Engineer: The target is a DUF559 domain-containing protein: MNESNESIYDKMTNAEREVAELLKEMGIKWRYEHPVFVWDENKRPRVWAPDFLLVHFGIYIEVCGSKNFNYEYRRKIFDYNGYRVIFLHLYKEPNKWKNHFMDYLRLFINCRCRKLDEVLLKKK

The starting nanobody, numbered sequentially along the chain, is: QVQLQESGGGLVQAGGSLRLSCAVSGINLLLANIYWYRQAPGKQRELVAIINVLGSAKYADSAKGRFTISRDNTKNTVYLQMDNLKPEDTAVYYCNAKHGDGEYWGQGTQVTVSS

Computed backbone of the complex, before any changes:
């Protein structure tokens, strides 16, 4: 359980609270609105704060609440900067967002390990 | 905290079978890659089998066709079924888990295959 008693959960949207509950249920340690450095498309420095950092995995979550927000732009900038970010659309996909989360989380974890595993298996 | 406990080792005749278990606590097995290594006396530790977070299994050449790695998420346990055992399989077998930025090892279980 993260230790900020009153302020962190009070600052969350309902969608963010649902994500935090899933992370708690799975035993995943997280930090809320952890700032990251990015270069934007004009190569200017910016500080952005994804909604969650999964501390021991180095993977971020953006909880997408608004249909009018340009999440594709944020995705491109995060990708350009090498951040692994899972975008979750809880209201657009209320019955599927948990499966989407698990699919991308496992894919990111597998991508980090795949090449090393192949090398280790071929070691004489 | 995080604990990996191997069991199921022992003495077996050549051609026989053993099933090793790795009981995992303190991490979510669904988010872990699990590895079986072995080390014979005087030899370097070698990787035998992998089961990744997607549930895919991979094997070293020495293990292919004879060993099967599997996972039971309800028991938070990973298994290594070893069939058609050979004296060359004699070693201490270790369970290893990679979970996020952490790497964890069990204490090992001895497998001895007599000719």
């Amino acid at each position: 359980m993260n230790e900020s008693n009153e302020s962190i959960y009070d600052k969350m949207t309902n969608a963010e609270r649902e994500v935090a509950e899933l992370l708690k249920e799975m035993g995943i340690k997280w930090r809320y609105e952890h700032p990251v450095f990015v270069w934007d498309e004009n190569k200017r420095p910016r500080v952005w704060a994804p909604d969650f950092l999964l501390v021991h995995f180095g993977i971020y979550i953006e909880v997408c609440g608004s249909k009018n927000f340009n999440y594709e732009y944020r995705r491109k900038i995060f990708d350009y900067n090498g951040y692994r970010v899972i975008f979750l659309h809880l209201y657009k996909e209320p019955n599927k967002w948990k499966n989407h989360f698990m699919d991308y989380l496992r894919l990111f974890i597998n991508c980090r390990c795949r090449k090393l595993d192949e090398v280790l298996l071929k070691k004489k | 905290q995080v604990q990996l406990q191997e069991s199921g080792g022992g003495l077996v005749q050549a051609g026989g079978s053993l099933r090793l278990s790795c009981a995992v606590s303190g991490i979510n097995l669904l988010l872990a890659n699990i590895y079986w290594y072995r080390q014979a006396p005087g030899k370097q530790r070698e990787l035998v089998a992998i089961i990744n977070v997607l549930g895919s299994a991979k094997y070293a050449d020495s293990a292919k066709g004879r060993f099967t790695i599997s996972r039971d998420n309800t028991k938070n346990t990973v298994y290594l079924q070893m069939d058609n055992l050979k004296p060359e399989d004699t070693a201490v077998y270790y369970c290893n888990a990679k979970h996020g930025d952490g790497e964890y090892w069990g204490q090992g279980t001895q497998v001895t295959v007599s000719s």

Analyst: All structures and effects on binding here are a model's predictions, plausible at best and not measured.

Engineer: What does V53D do in CDR2?

Analyst: It is predicted to be strongly deleterious, and the model cannot place the binder reliably. Val53 sits against the target's Arg106, Ile109 and Asn110 along a helix. Aspartate might seem a partner for the arginine, but burying a charge beside Ile109 is probably costly.

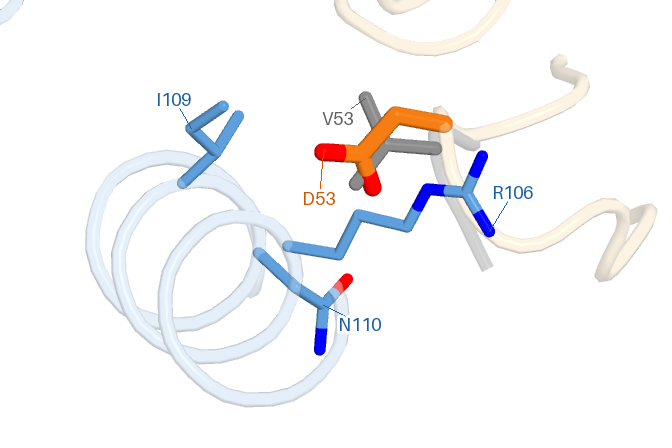
V53D overlaid on the parent's pose near target Arg106, Ile109 and Asn110, with the old side chain gray, the new one orange and the target blue. Only one of the repeated predictions is pictured each time, with dashes for its possible hydrogen bonds; only those that persist from model to model count as bonds in the text.

Engineer: And G102L, in CDR3?

Analyst: The predicted effect is positive, so this becomes the parent. Gly102 has no consistent contact, whereas leucine rests against the target's His56. Covering that ring apparently outweighs the loss of a hydrogen bond from binder Asn28 to the backbone of target Met26.

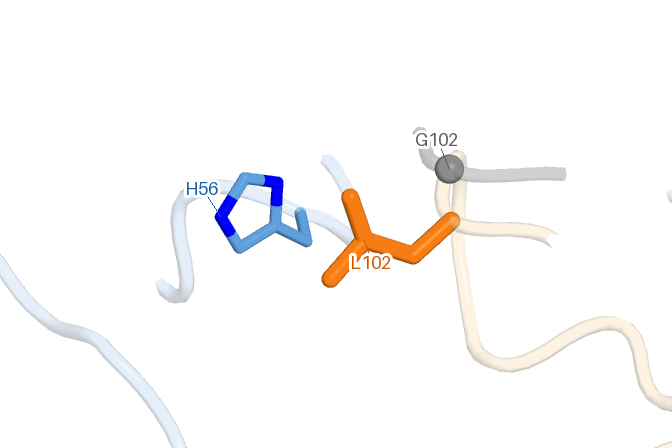
G102L beside target His56.

Engineer: What about G100L/D101S, in the same loop?

Analyst: The pair underperforms in silico. Leu100 reaches the target's Ile28 and Phe57, but Ser101 gives up the aspartate's backbone and side-chain hydrogen bonds with target His56. Binder His99 and Leu102 lose their packing too, and Asn33 its bond to target Asp117. The new nonpolar contact seems not to repay those losses.

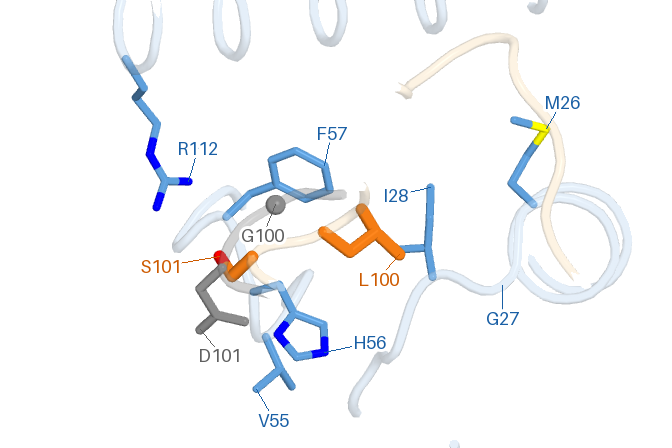
G100L/D101S with target Ile28, His56, Phe57 and Arg112.

Engineer: How does L31F/G100S fare?

Analyst: It is predicted to destabilize the complex severely, leaving no trustworthy binding mode. In CDR1, Leu31 nestles among the target's Met26, Ile28, Leu105 and Ile109, where phenylalanine may be too bulky. Serine could also restrict the CDR3 backbone at Gly100, so either mutation may be responsible.

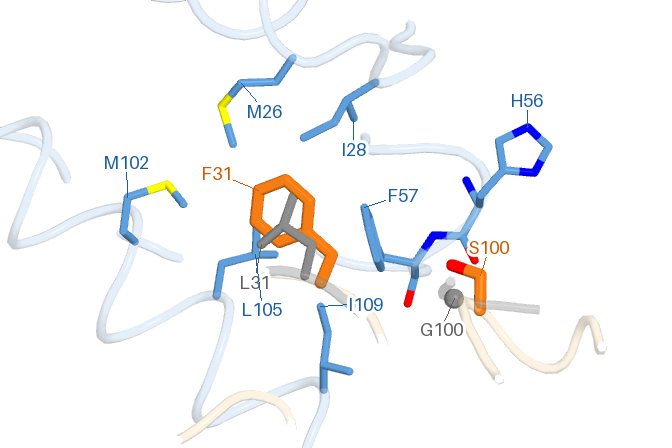
L31F/G100S with target Met26, Ile28, His56, Phe57, Leu105 and Ile109.

Engineer: What happens with N33I/D101T?

Analyst: The predicted effect is strongly negative, and the docking becomes uncertain. In the parent, CDR1's Asn33 touches target Cys113 and hydrogen-bonds to Asp117, while binder Asp101 bonds to target His56. Isoleucine has no polar side-chain group, and threonine lacks aspartate's charge and reach, so both sites may suffer.

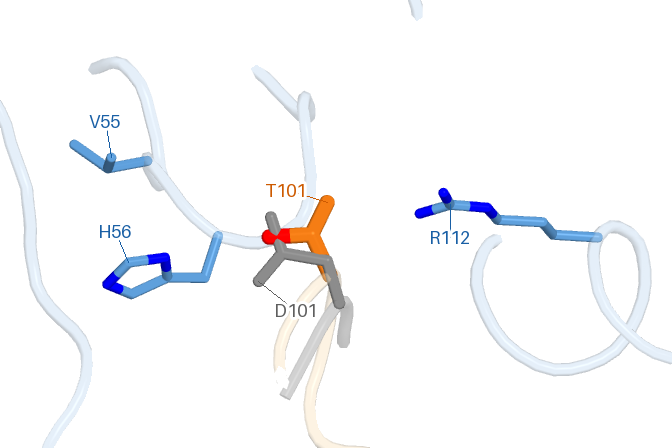
D101T near target Val55, His56 and Arg112.

Engineer: Suppose we introduce glutamates with L31E/N52E.

Analyst: That design underperforms badly in silico and finds no dependable pose. Glu31 would bring a charge into the target's hydrophobic patch around Met26 and Leu105. Glu52 replaces a CDR2 asparagine that hydrogen-bonds to target Asn110, and might be repelled by the target's Asp117. Their effects cannot be separated.

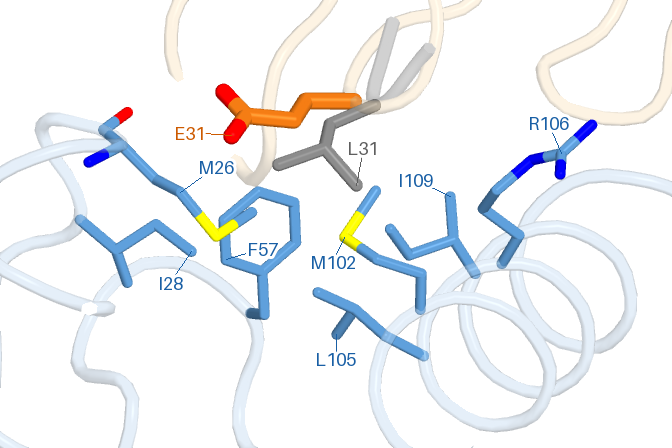
L31E overlaid on the parent's pose among target Met26, Ile28, Leu105 and Ile109.

Engineer: What does the smaller side chain of V53A do?

Analyst: It is predicted to be highly deleterious. Alanine keeps the backbone hydrogen bond to target Arg106 but loses valine's packing against Arg106, Ile109 and Asn110. Binder Asn33 also lets go of target Asp117. Since alanine adds no charge, this suggests that filling the space matters in itself.

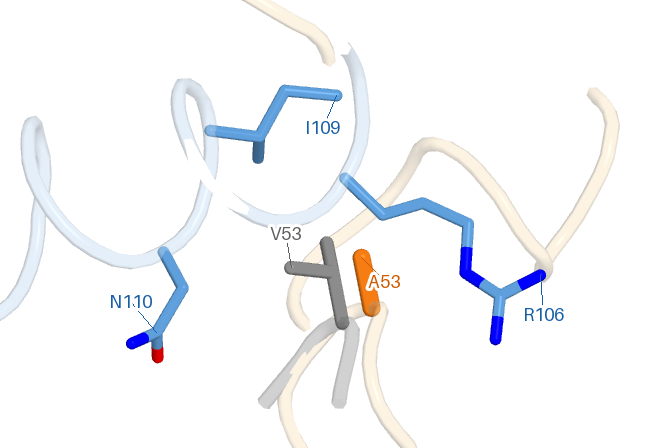
V53A facing target Arg106, Ile109 and Asn110.

Engineer: And L30V/Y35F, both in CDR1?

Analyst: The predicted effect is negative. Val30 still contacts the target's Met102, as leucine does. Phe35, lacking tyrosine's hydroxyl, loses the hydrogen bond and packing with target Asp117 and only grazes Leu120. The bond from binder Asn33 to that aspartate goes too. The hydroxyl is the likelier cause, though it is not tested alone.

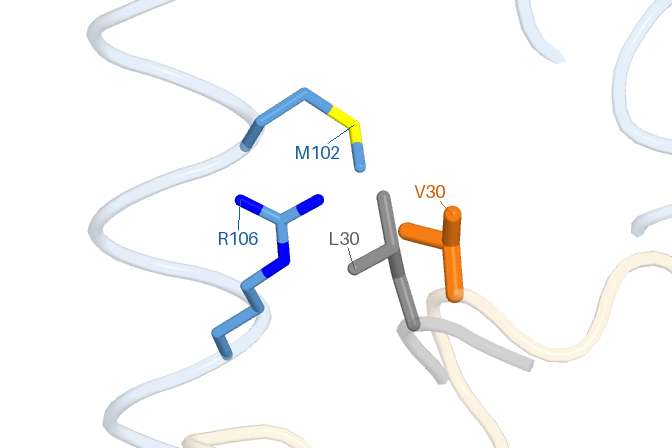
L30V near target Met102 and Arg106.

Engineer: How about V53H/D101S?

Analyst: It falls far below the parent in silico, with no credible placement on the target. Histidine is larger and more polar than valine and may not fit against the target's Arg106 and Ile109. Serine meanwhile removes the carboxylate facing target His56, which could contribute.

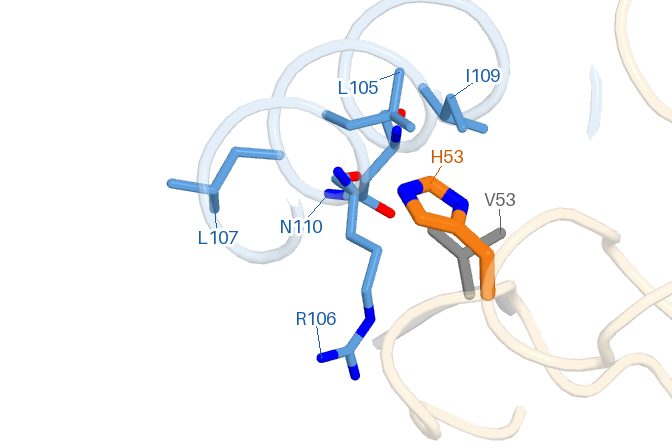
V53H overlaid on the parent's pose near target Arg106, Ile109 and Asn110.

Engineer: What is predicted for N33E/G100I?

Analyst: A large destabilization of the complex, with no settled pose. Glu33 would put an acid where asparagine bonds to the target's Asp117, inviting repulsion. Ile100 adds a branched side chain where glycine only skims target His56 and Phe57. Either could explain it.

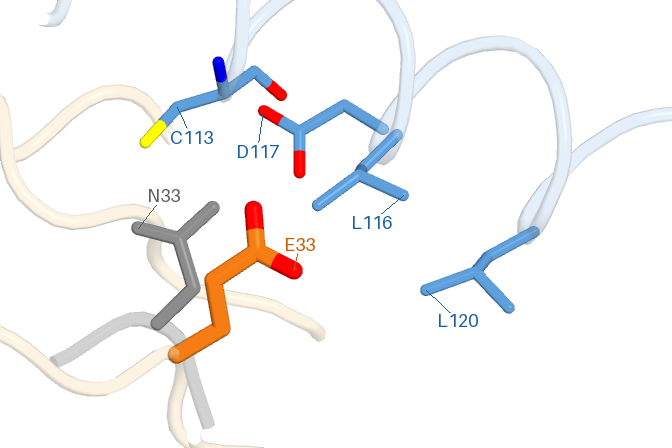
N33E near target Cys113, Leu116, Asp117 and Leu120.

Engineer: And N52R/H99A?

Analyst: This pair is predicted to be beneficial and becomes the new parent. Where Asn52 bonds only to target Asn110, arginine forms a salt bridge with Asp117 and hydrogen-bonds to the backbones of Asn110 and Arg112. It also lies against the target's Arg114, despite their like charges. In CDR3, Ala99 gives up most of histidine's contact with target Phe57.

The pose shifts as well. Binder Asn33 trades target Asp117 for the backbone of Ile109, and the backbones of binder Leu54 and Gly100 gain hydrogen bonds to target Asn110 and Arg112, respectively. Arginine's reach may build this network, or the smaller alanine may permit the shift, so the credit belongs to the pair.

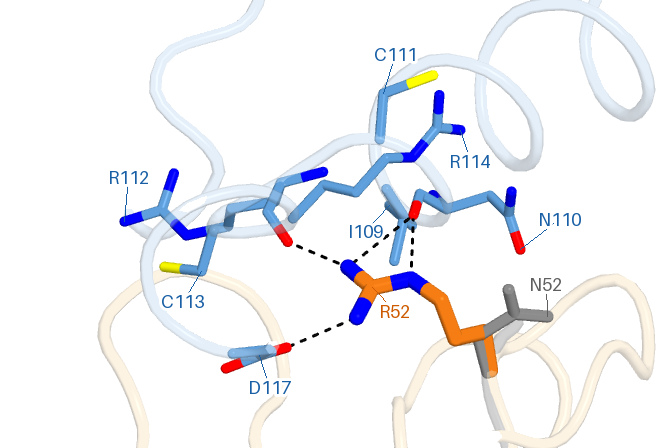
N52R with target Asn110, Arg112, Arg114 and Asp117.

Engineer: What does N28F do in CDR1?

Analyst: Its predicted effect is strongly negative. Asn28 has no lasting contact in this parent, and phenylalanine merely brushes target Met26. Binder Ile27 and Leu30 gain contacts, but Asn33 and Arg52 lose their hydrogen bonds to the target backbone at Ile109, Asn110 and Arg112. A change at the edge seems to disturb the center.

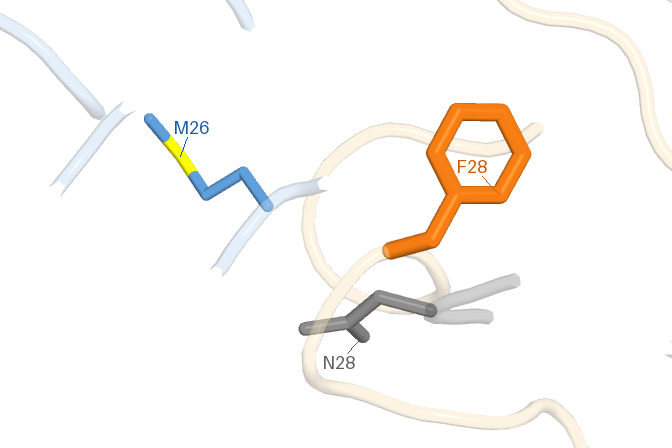
N28F beside target Met26.

Engineer: And K58L, in CDR2?

Analyst: It is predicted to be neutral, so the parent keeps lysine. Both side chains lean on the target's Leu121. That contact probably needs only a stretch of hydrocarbon, which either can supply.

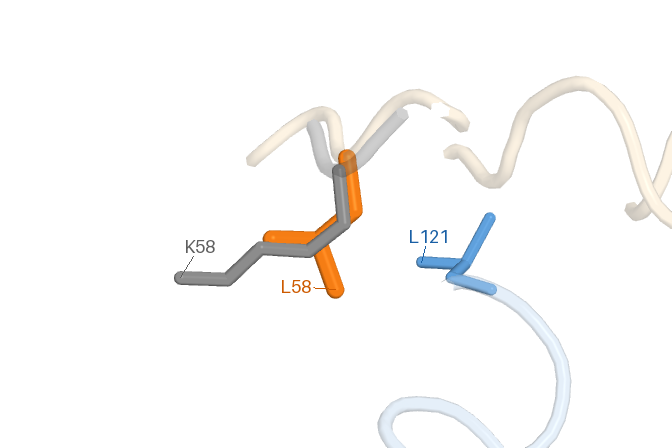
K58L beside target Leu121.

Engineer: What about combining mutations as N28F/D101S?

Analyst: The design underperforms by a wide margin in silico. Phe28 finds no stable partner, while Ser101 manages to hydrogen-bond with target His56 this time. Binder Asn33 and Arg52 lose the same bonds to the target backbone as with N28F alone, so the phenylalanine could account for the drop.

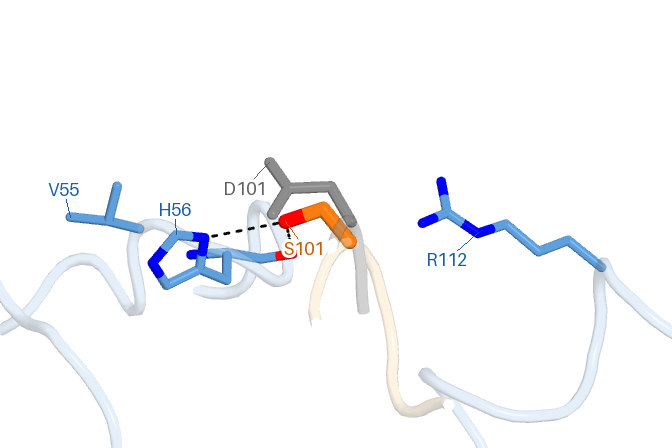
D101S near target Val55, His56 and Arg112.

Engineer: How does E103N fare in CDR3?

Analyst: The predicted effect is negligible, and it is not carried forward. Neither side chain engages the target consistently, so the charge there appears unimportant. A backbone hydrogen bond from binder Leu30 to target Arg106 appears, without evident benefit.

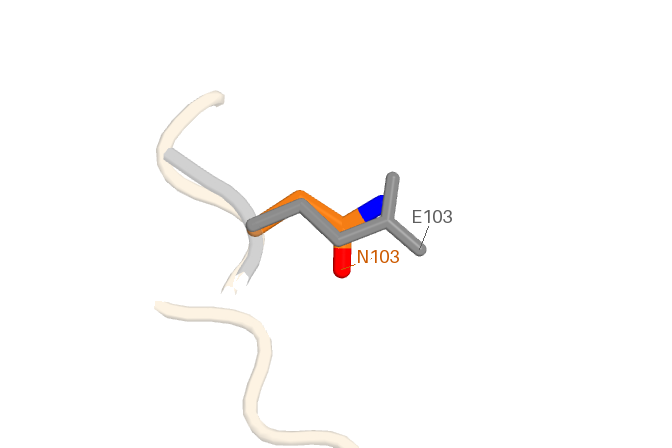
E103N, with no target residue close enough to be drawn.

Engineer: And N28F/A32L in CDR1?

Analyst: It is predicted to destabilize the complex greatly. Phe28 now lies against target Glu25 and Met26, with a backbone hydrogen bond to the latter, and binder Asp101 gains a salt bridge to target Arg112. Position 32 stays out of contact. Yet binder Asn33 loses its bond to target Ile109, and Arg52 its hold on target Asn110. As in the other Phe28 designs, gains elsewhere seem unable to replace these contacts.

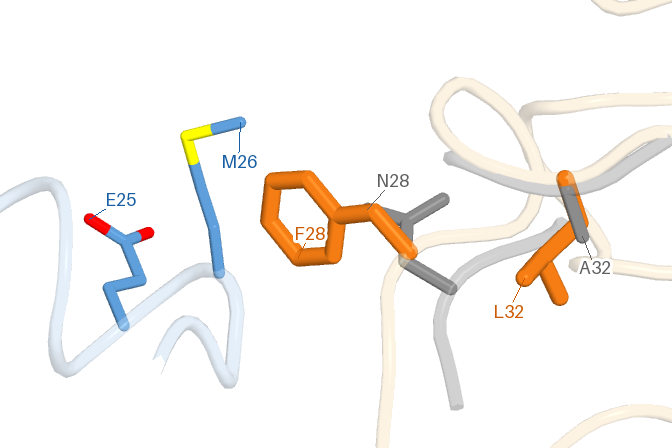
N28F/A32L with target Glu25 and Met26.

Engineer: What about the conservative pair D101N/L102V?

Analyst: It is predicted to be very deleterious. Asn101 retains the backbone hydrogen bond with target His56 but loses aspartate's side-chain bond and packing. Val102 still touches that histidine. Losing the carboxylate is a plausible cause, although the shorter valine may contribute, and these modest contact changes do not fully explain so large a drop.

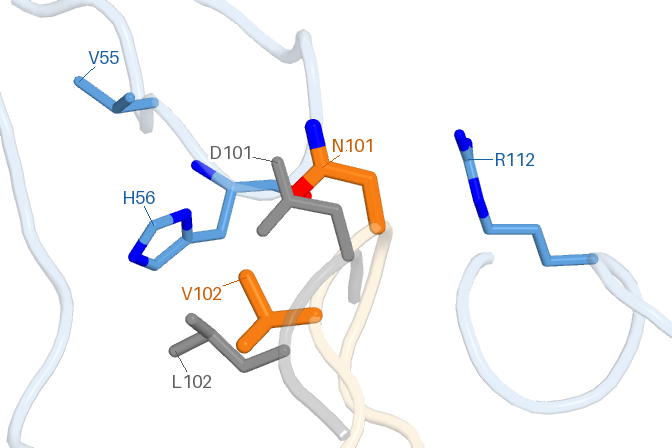
D101N/L102V near target Val55, His56 and Arg112.

Engineer: And N33F?

Analyst: The predicted effect is sharply negative. The ring settles against the target's Asn110, Cys113 and Asp117 but forfeits asparagine's hydrogen bond to the Ile109 backbone. Binder Arg52 loses its bonds to target Asn110 and Arg112, and binder Arg71 comes near the like-charged target Arg106. The ring probably crowds the polar network around Arg52.

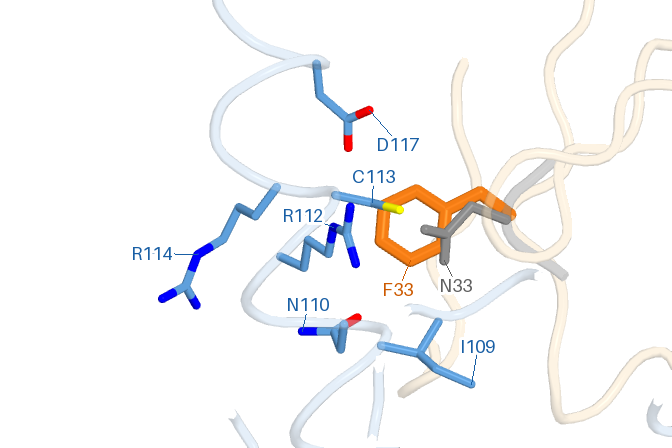
N33F with target Ile109, Asn110, Arg112, Cys113 and Asp117.

Engineer: Which design is best overall?

Analyst: The one carrying N52R/H99A/G102L. It far outperforms the start in silico, though its predicted interface is only moderately confident. Its sequence is: QVQLQESGGGLVQAGGSLRLSCAVSGINLLLANIYWYRQAPGKQRELVAIIRVLGSAKYADSAKGRFTISRDNTKNTVYLQMDNLKPEDTAVYYCNAKAGDLEYWGQGTQVTVSS

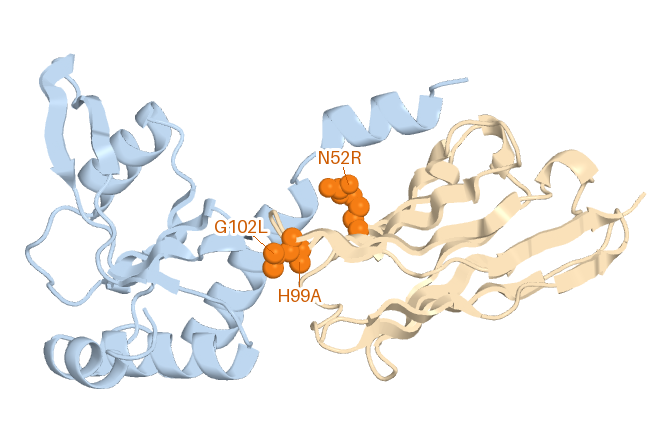
The final complex, with the target pale blue, the binder pale orange and the side chains that differ from the start as orange spheres.

Engineer: What does this target want from a binder?

Analyst: The predictions favor well-fitted aliphatic side chains around a polar center. Binder Leu31 fills the patch of target Met26, Ile28, Leu105 and Ile109, while Val53 and Leu54 cover the helix around target Arg106 and Asn110. Binder Leu47, Ile50 and a lysine or leucine at 58 meet target Leu121.

In the center, they favor Arg52, introduced together with Ala99, reaching the target's Asp117 and nearby backbone. Beside it belong a small polar Asn33 and a Tyr35 whose hydroxyl bonds to that aspartate. In CDR3, they favor glycine at 100, with Asp101 and Leu102 against target His56, although positions 100 and 101 only ever change alongside other mutations.

They disfavor shrinking or charging position 53 and putting phenylalanine at 28 or 33. On the weaker evidence of paired mutations, they also disfavor a ring or acid at 31 and acids at 33 or 52. Added contacts appear to help only when the hydrogen bonds in the center survive or grow.